Student: The target is holo-[acyl-carrier-protein] synthase from the Terrabacteria group, with this sequence: MVTKFAHGIDIVEIDRVADVIARHGERFLNRVYTPDEIAHCRGRVPELAARFAAKEAVMKALGTGVRGVGWKDIEVLPNRRGKPLVFLYGRGAKRAEDIQLRGLEISMTHSRDFAMASVVGERAMTEIEDTPRRGENALRLIKEKGLR

The starting design is an 84-residue minibinder: SEEYQRQLRRIFQDHVDYVKRKARIVLSHEKDNEDQEFAGVDFSKFSIEEKKKVMKKVMEDFHKDMVEKLEKLAEKFRKMAEAQ

This is the structural model for those sequences.
């Protein structure tokens, strides 16, 4: 069996997140973050921005297409040593099961102006996730020409 | 295996350490005389969008390298398991 990796990265401006919070207040916070994430961050915008980037990176790693995974389906909280851990719920948990994801390792960091996140986890190789579609187009053209 | 997991985490940690070092140079404008890629570049004169682009490129390039290493590691351990 060939091992594949789900992975994603994201980088976001901290001031962009600050601006959204200023415009939308608690409505934005409650839409994007779990209650435990809000409590942990204690209003610190760099920490909120890092989790925003982390959720984006996780969504990329899950490869969810048009149906998406909800913001609160992804939760990032530290263990007792401060290492970030990722928890998946709802559509996020369902998608992880579908690709047989074996957890996610995550890194979050921020500078003065930016927050960024990186994630990686083992997944199963599958026909849907790992087969390109280009051969279908070629076959379609050949059949059309042959019928004429 | 525990050895496979240990090596996997080391590859990921190396990626993390590399990205953090580049972030200090590009985003925090720290001087790193050992860095050859960005030697002589004054990032304090870059716009926010330009720094974001540079940092995103750095992250994407090293992330791709990380994944290649992880896939090689996984294949190495799979072959070892088959030989037993």
């Amino acid at each position: 069996m060939v091992t594949k990796f789900a992975h994603g990265i994201d980088i976001v401006e901290i001031d962009r997140v600050a601006d959204v919070i200023a415009r939308h207040g608690e409505r934005f916070l409650n839409r994007v973050y779990t209650p435990d994430e809000i409590a942990h961050c204690r209003g610190r915008v760099p920490e909120l921005a890092a989790r925003f980037a982390a959720k984006e990176a996780v969504m990329k790693a899950l490869g969810t297409g048009v149906r998406g995974v909800g913001w609160k389906d992804i939760e990032v909280l530290p263990n007792r040593r401060g290492k970030p851990l990722v928890f998946l719920y709802g559509r996020g948990a369902k998608r992880a099961e579908d690709i047989q994801l074996r957890g996610l390792e995550i890194s979050m960091t921020h500078s003065r102006d930016f927050a960024m996140a990186s994630v990686v986890g083992e997944r199963a190789m599958t026909e849907i996730e790992d087969t390109p579609r280009r051969g279908e187009n070629a076959l379609r053209l050949i059949k059309e020409k042959g019928l004429r | 295996s525990e050895e496979y997991q240990r090596q996997l985490r080391r590859i990921f940690q190396d990626h993390v350490d590399y990205v953090k070092r580049k972030a200090r140079i590009v985003l925090s404008h720290e001087k790193d005389n050992e860095d050859q890629e960005f030697a002589g570049v004054d990032f304090s004169k870059f716009s926010i969008e330009e720094k974001k682009k540079v940092m995103k490129k750095v992250m994407e390039d090293f992330h791709k390298d990380m994944v290649e290493k992880l896939e090689k590691l996984a294949e190495k351990f799979r072959k070892m398991a088959e030989a037993q």

How does it sit on the target?

Tutor: Two binder helices lie across the target's strands. Helix 1 runs from Y4, hydrogen-bonded to target E122, through F12, against target E105, I106, S107 and V120, to L27 by the loop at target S111. Helix 2 runs back, covering target F114, I11, M116, I9, H7 and F5. All structures and binding changes here are computed predictions, with no measurement to confirm them. Each mutant is compared with the parent, meaning the best design so far.

Student: Is it true that F12K in the binder would leave binding unaffected?

Tutor: No, predicted binding drops sharply. The parent's ring rests on target E105, I106, S107 and V120, whereas the mutant cannot be placed reliably on the target. A flexible, charged lysine is probably a poor replacement for that broad packing surface.

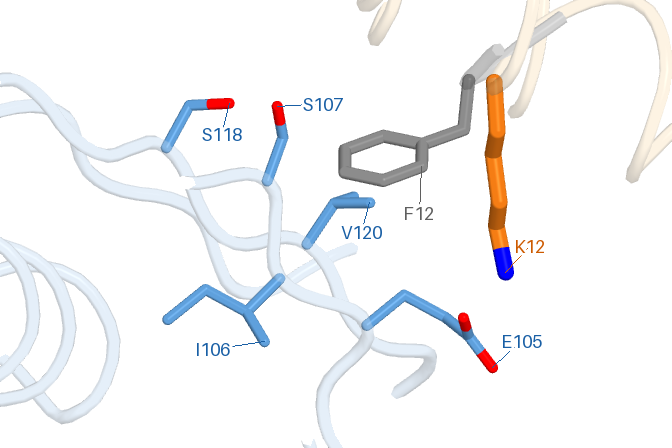
Close-up of F12K, with the old side chain gray, the new one orange and target residues, including E105, S107 and V120, blue. Only one of the repeated predictions is pictured each time, with dashes for its possible hydrogen bonds; some don't hold up in repeat predictions, and the text doesn't count them.

Student: How would you categorise F12A: affinity-enhancing, affinity-reducing or affinity-neutral?

Tutor: Affinity-reducing, by prediction. Again no dependable bound arrangement emerges. Alanine adds no charge, so simply removing the ring from the target's strands appears to be costly.

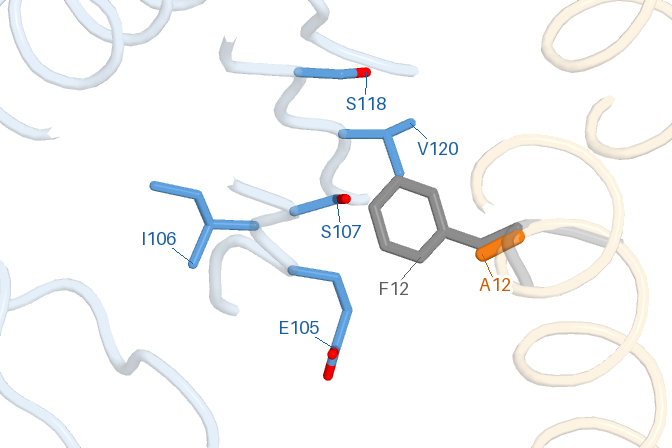
F12A is shown with target E105, I106, S107, S118 and V120.

Student: After K52M, does binding go down?

Tutor: Yes, it is predicted to fall a long way. K52, on binder helix 2, lies against target I11 and F114. Methionine might seem suited to those hydrophobic neighbours, but the mutant's placement is uncertain, and the contacts do not explain the loss.

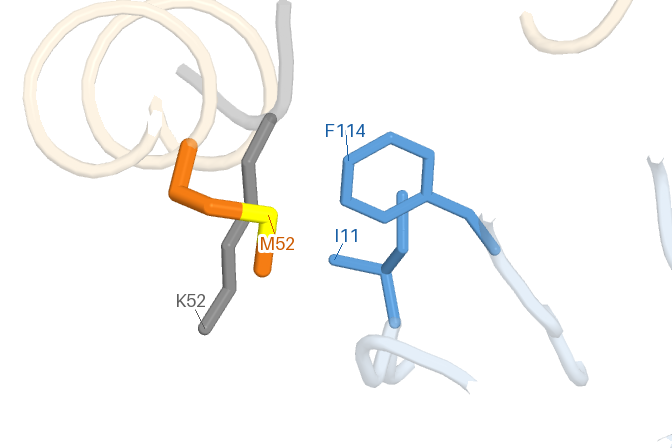
K52M is shown beside target I11 and F114.

Student: Would K51L leave binding unaffected?

Tutor: Yes, essentially unaffected in the prediction. K51 on binder helix 2 only grazes target D113 and F114. Leucine settles against F114, and binder I48 picks up target D113, but the added packing brings no clear benefit. The parent keeps K51.

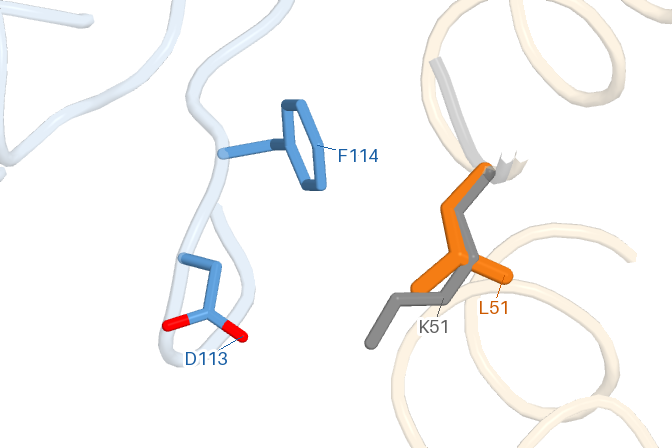
K51L is shown near target D113 and F114.

Student: Is S28D enhancing, reducing or neutral for affinity?

Tutor: It is predicted to be enhancing. The serine on binder helix 1 hardly reaches target S111, while aspartate makes backbone-mediated hydrogen bonds with target R112, which may secure the helix to that loop. Far away, binder E71 gains a salt bridge to target K4. This mutant becomes the parent.

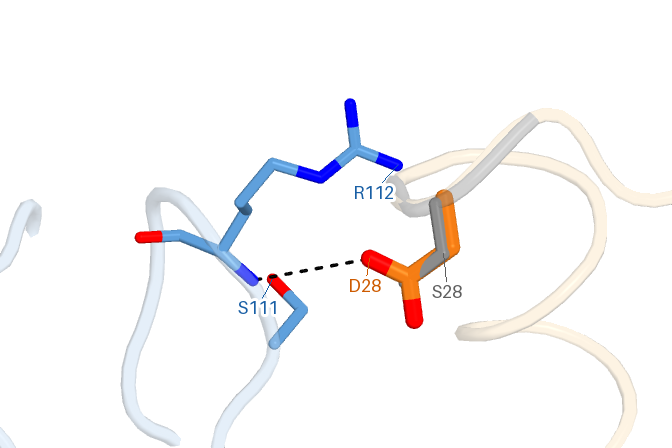
S28D is shown with target loop residues S111 and R112.

Student: Does binding fall with M66F?

Tutor: Yes, computed binding falls steeply. Both side chains reach target V120 from binder helix 2. Elsewhere, binder L8 loses contact with target E122, and binder E49 no longer sits near target E13. The rigid ring may shift the helices where methionine can bend to fit.

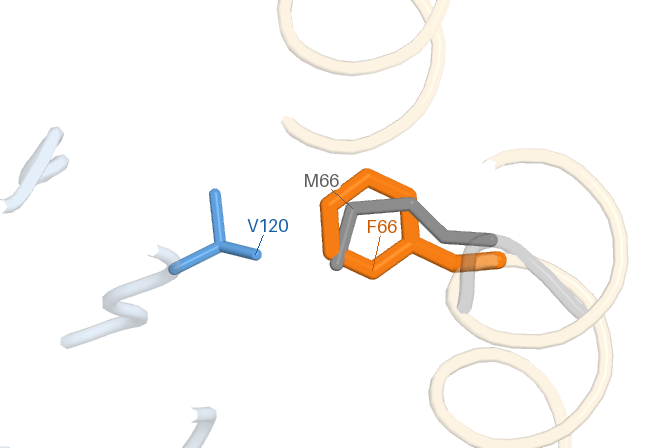
M66F is shown next to target V120.

Student: Is it true that M59T would make no difference to binding?

Tutor: No, binding is expected to drop. M59 on binder helix 2 spans target I9 and M116, and threonine reaches only I9. Binder F12 and D28 gain contacts, but binder L27 loses target S111 and M116, and binder K52 loses target I11. A long nonpolar side chain seems to support the packing around it.

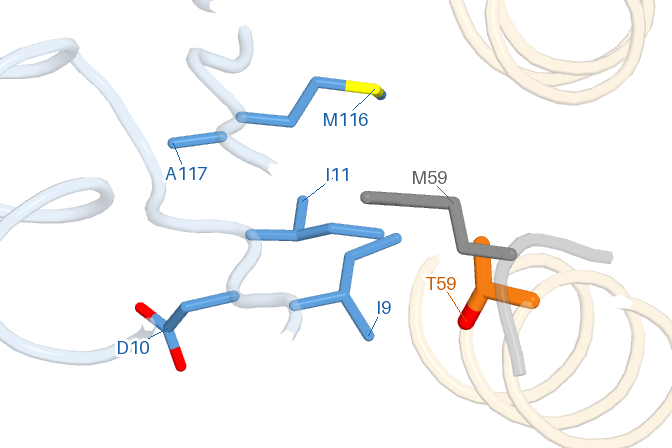
M59T is shown with target I9, I11 and M116.

Student: Which category fits L70A: enhancing, reducing or neutral?

Tutor: Reducing, for predicted affinity. Alanine on binder helix 2 still touches target F5, as leucine does, but presumably covers less of the ring. Binder F12 also loses its contact with target I106.

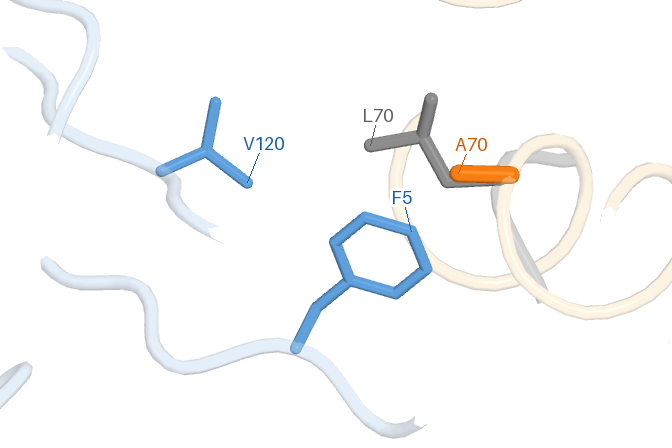
L70A is shown with target F5 and V120.

Student: After K52L, does binding go down?

Tutor: Yes, by a large predicted margin. Binder K52 touches target I11 and F114 and, in this parent, sits near the positive target R16. Leucine would remove that possible repulsion, yet it gives no trustworthy bound structure. With methionine also faring badly, hydrophobicity alone seems insufficient here, for reasons that remain unclear.

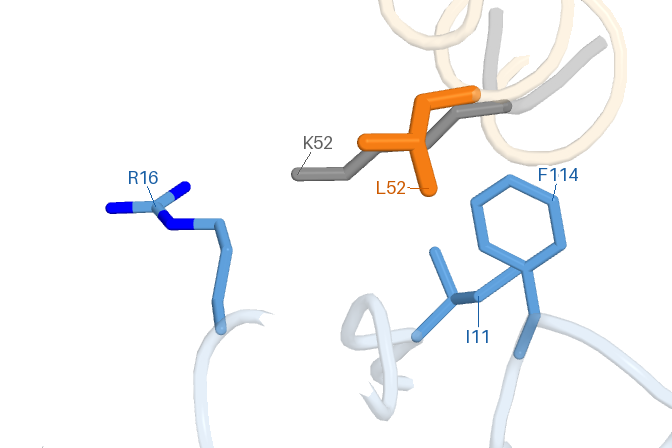
K52L is shown among target I11, R16 and F114.

Student: Would binding be unaffected by I48K?

Tutor: No, predicted binding rises greatly. Isoleucine on binder helix 2 rests against target E13 and F114. Lysine keeps F114, adds target D113 and forms salt bridges with target E13 and D15. Its hydrocarbon stem probably suits the ring while its positive tip suits the acidic patch. Binder F12 and D28 also gain packing, and binder E49 is no longer close to target E13. I48K joins S28D in the parent.

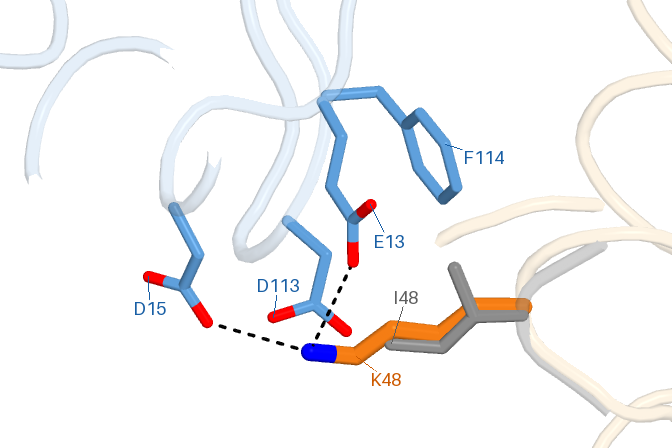
I48K is shown with target E13, D15, D113 and F114.

Student: How would you categorise the effect of H63M on affinity?

Tutor: Enhancing, as modelled. Histidine on binder helix 2 contacts target H7 and I9 and hydrogen-bonds to H7. Methionine keeps both neighbours without that bond, and binder E49 returns to the vicinity of target E13. The contacts do not make the gain obvious, though a pliable nonpolar chain may fit better. H63M is carried forward.

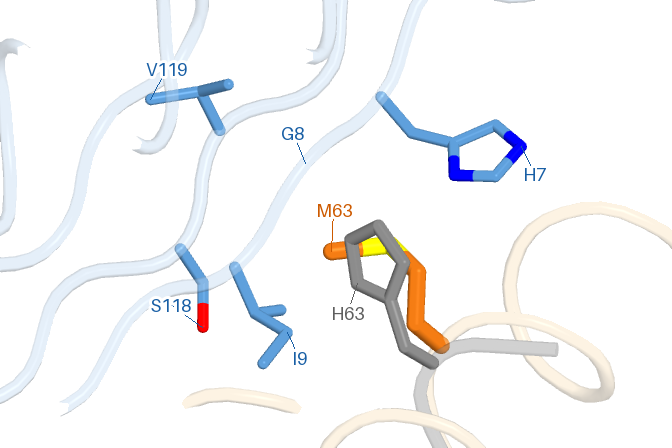
H63M is shown with target H7, G8, I9 and S118.

Student: Does K48E make binding go down?

Tutor: Yes, the computed drop is large. Glutamate at binder position 48 still touches target F114, but loses the salt bridge to target D15 and puts a negative charge near target D113. That supports the inference that this patch prefers a positive partner.

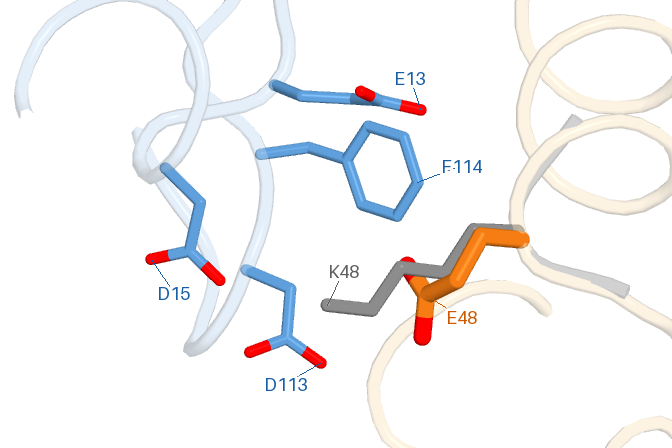
K48E is shown with target E13, D15, D113 and F114.

Student: Is it true that F12H would leave binding unaffected?

Tutor: Yes, predicted binding is essentially unchanged. Histidine retains target E105 but loses I106, S107 and V120, so the contacts alone would suggest a cost. Set beside lysine and alanine, it hints that a flat ring is what matters. The parent retains F12.

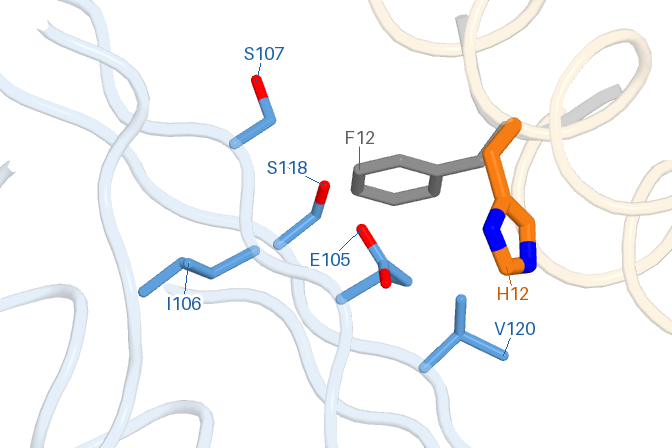
F12H is shown with target E105, I106, S107 and V120.

Student: Is R9M affinity-enhancing, affinity-reducing or affinity-neutral?

Tutor: Strongly reducing, in the prediction. R9 on binder helix 1 lies against target E105, with which it forms a salt bridge in the starting design. The methionine mutant has no well-defined position on the target. Positive charge near that glutamate may help locate the helix.

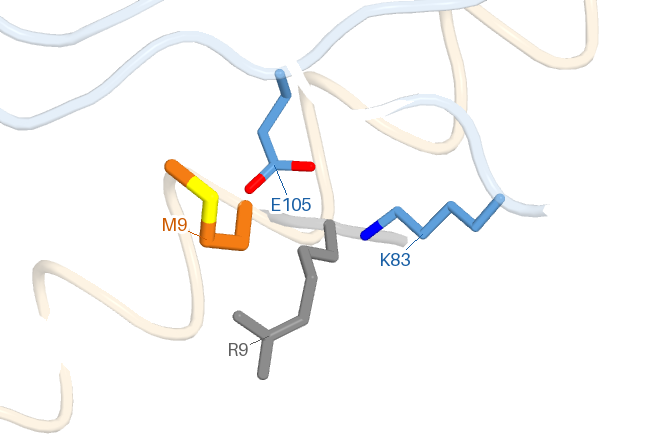
R9M is shown near target K83 and E105.

Student: With L27N, does binding decline?

Tutor: Yes, it is expected to decline severely. Leucine on binder helix 1 touches target S111, F114 and M116. Asparagine keeps the first two and hydrogen-bonds to S111, but loses M116. The new bond probably cannot repay the cost of putting a polar amide on a largely hydrophobic patch.

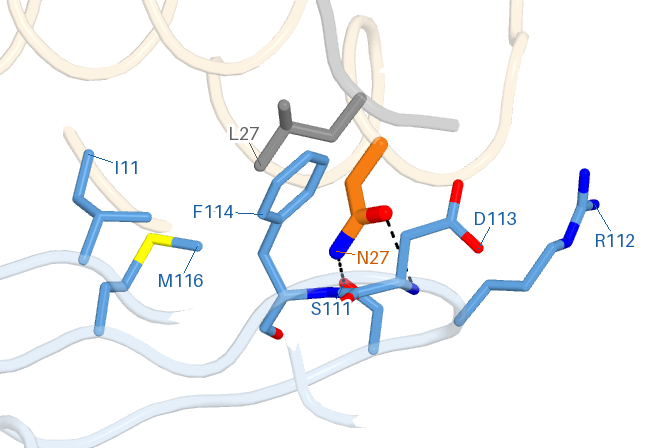
L27N is shown with target S111, F114, M116 and their neighbours.

Student: Would L70I leave binding as it is?

Tutor: Yes, about the same by prediction. In this parent, binder L70 touches target F5 and V120, while isoleucine touches only F5. Similar hydrophobic bulk apparently suffices where alanine does not. The substitution is not carried forward.

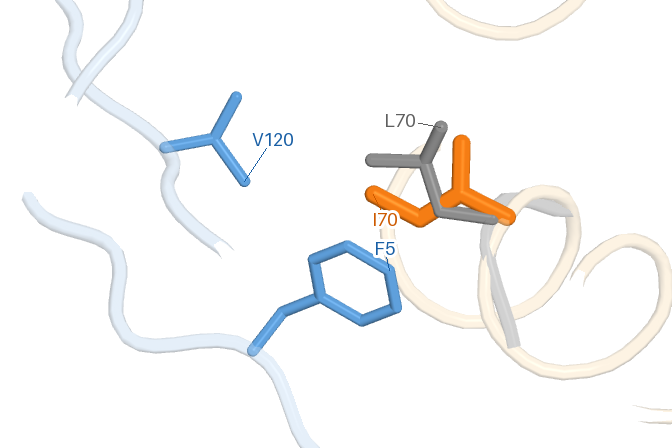
L70I is shown beside target F5 and V120.

Student: Where does H15Y belong: enhancing, reducing or neutral?

Tutor: Neutral, for computed affinity. From binder helix 1, either residue lies against target S118 and hydrogen-bonds to it. The two polar rings seem to do the same job, and H15 stays.

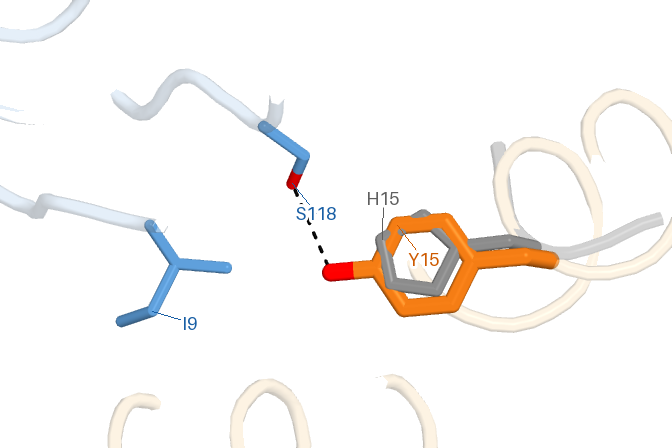
H15Y is shown with target I9 and S118.

Student: After Y4T+F12R, does binding go down?

Tutor: Yes, predicted binding goes far down. On the parent's helix 1, Y4 hydrogen-bonds to target E122 and F12 covers the strands around target S107. The double mutant lacks both rings and cannot be positioned with confidence. F12R resembles F12K chemically, but neither substitution appears alone, so the loss cannot be assigned to either.

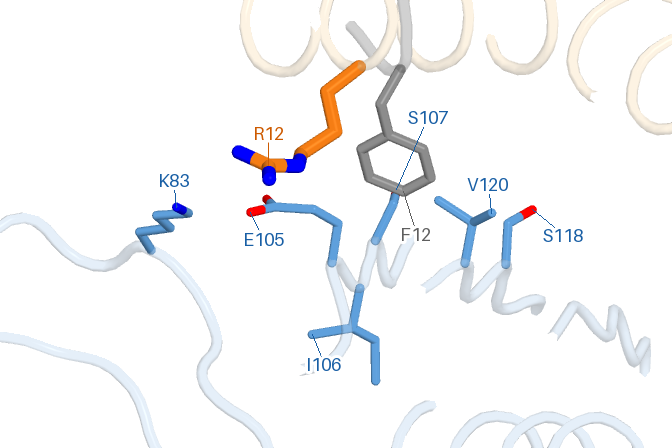
F12R is shown with the mutant laid onto the parent's pose, near target K83, E105, S107 and V120.

Student: Is it true that F62S+L70M would leave binding unaffected?

Tutor: No, binding is predicted to rise. Both sit on binder helix 2. Position 62 makes no consistent target contact before or after, and M70 touches target F5 and V120 just as leucine does. Methionine might fit more comfortably, or serine might alter the binder's own packing, but the contacts do not explain the gain and neither substitution is isolated. Both are kept.

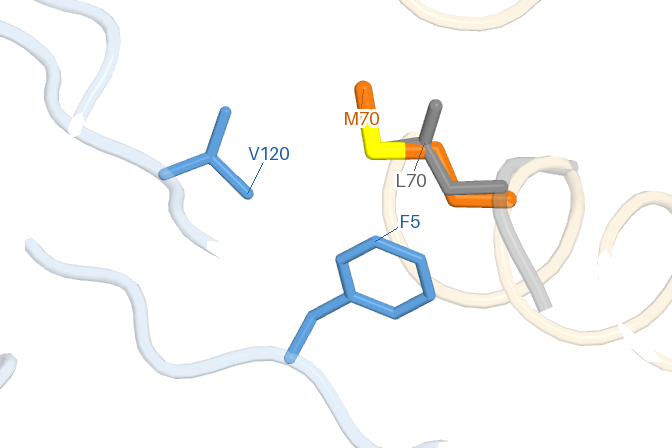
L70M is shown with target F5 and V120.

Student: Which design is best overall?

Tutor: The one carrying S28D+I48K+F62S+H63M+L70M. It is predicted to bind far better than the start, with a confidently modelled interface. Its sequence is: SEEYQRQLRRIFQDHVDYVKRKARIVLDHEKDNEDQEFAGVDFSKFSKEEKKKVMKKVMEDSMKDMVEKMEKLAEKFRKMAEAQ

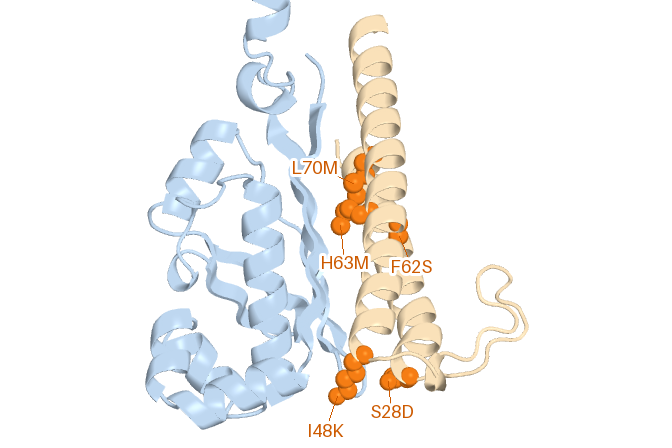
The final complex is shown with the target pale blue, the binder pale orange and the side chains that differ from the start as orange spheres.

Student: What does this target want from a binder?

Tutor: The predictions favor nonpolar cover over its strands, with polar partners toward the edges. On the binder, that means a ring at 12, either phenylalanine or histidine, leucine at 27, and flexible methionines at 59, 63 and 66. Position 70 needs hydrophobic bulk against target F5, and the best design has methionine there together with serine at 62.

Among the binder's polar residues, they favor lysine at 48 facing target E13, D15 and D113, aspartate at 28 beside target R112, arginine at 9 near target E105, and a hydrogen-bonding ring at 15 for target S118. They also favor keeping binder K52, despite its hydrophobic neighbours.

They argue against removing the ring at binder position 12, shortening 59 or 70, putting phenylalanine at 66 or asparagine at 27, swapping the positive residues at 9 or 52 for nonpolar ones, and pointing a negative charge from 48 into the target's acidic patch.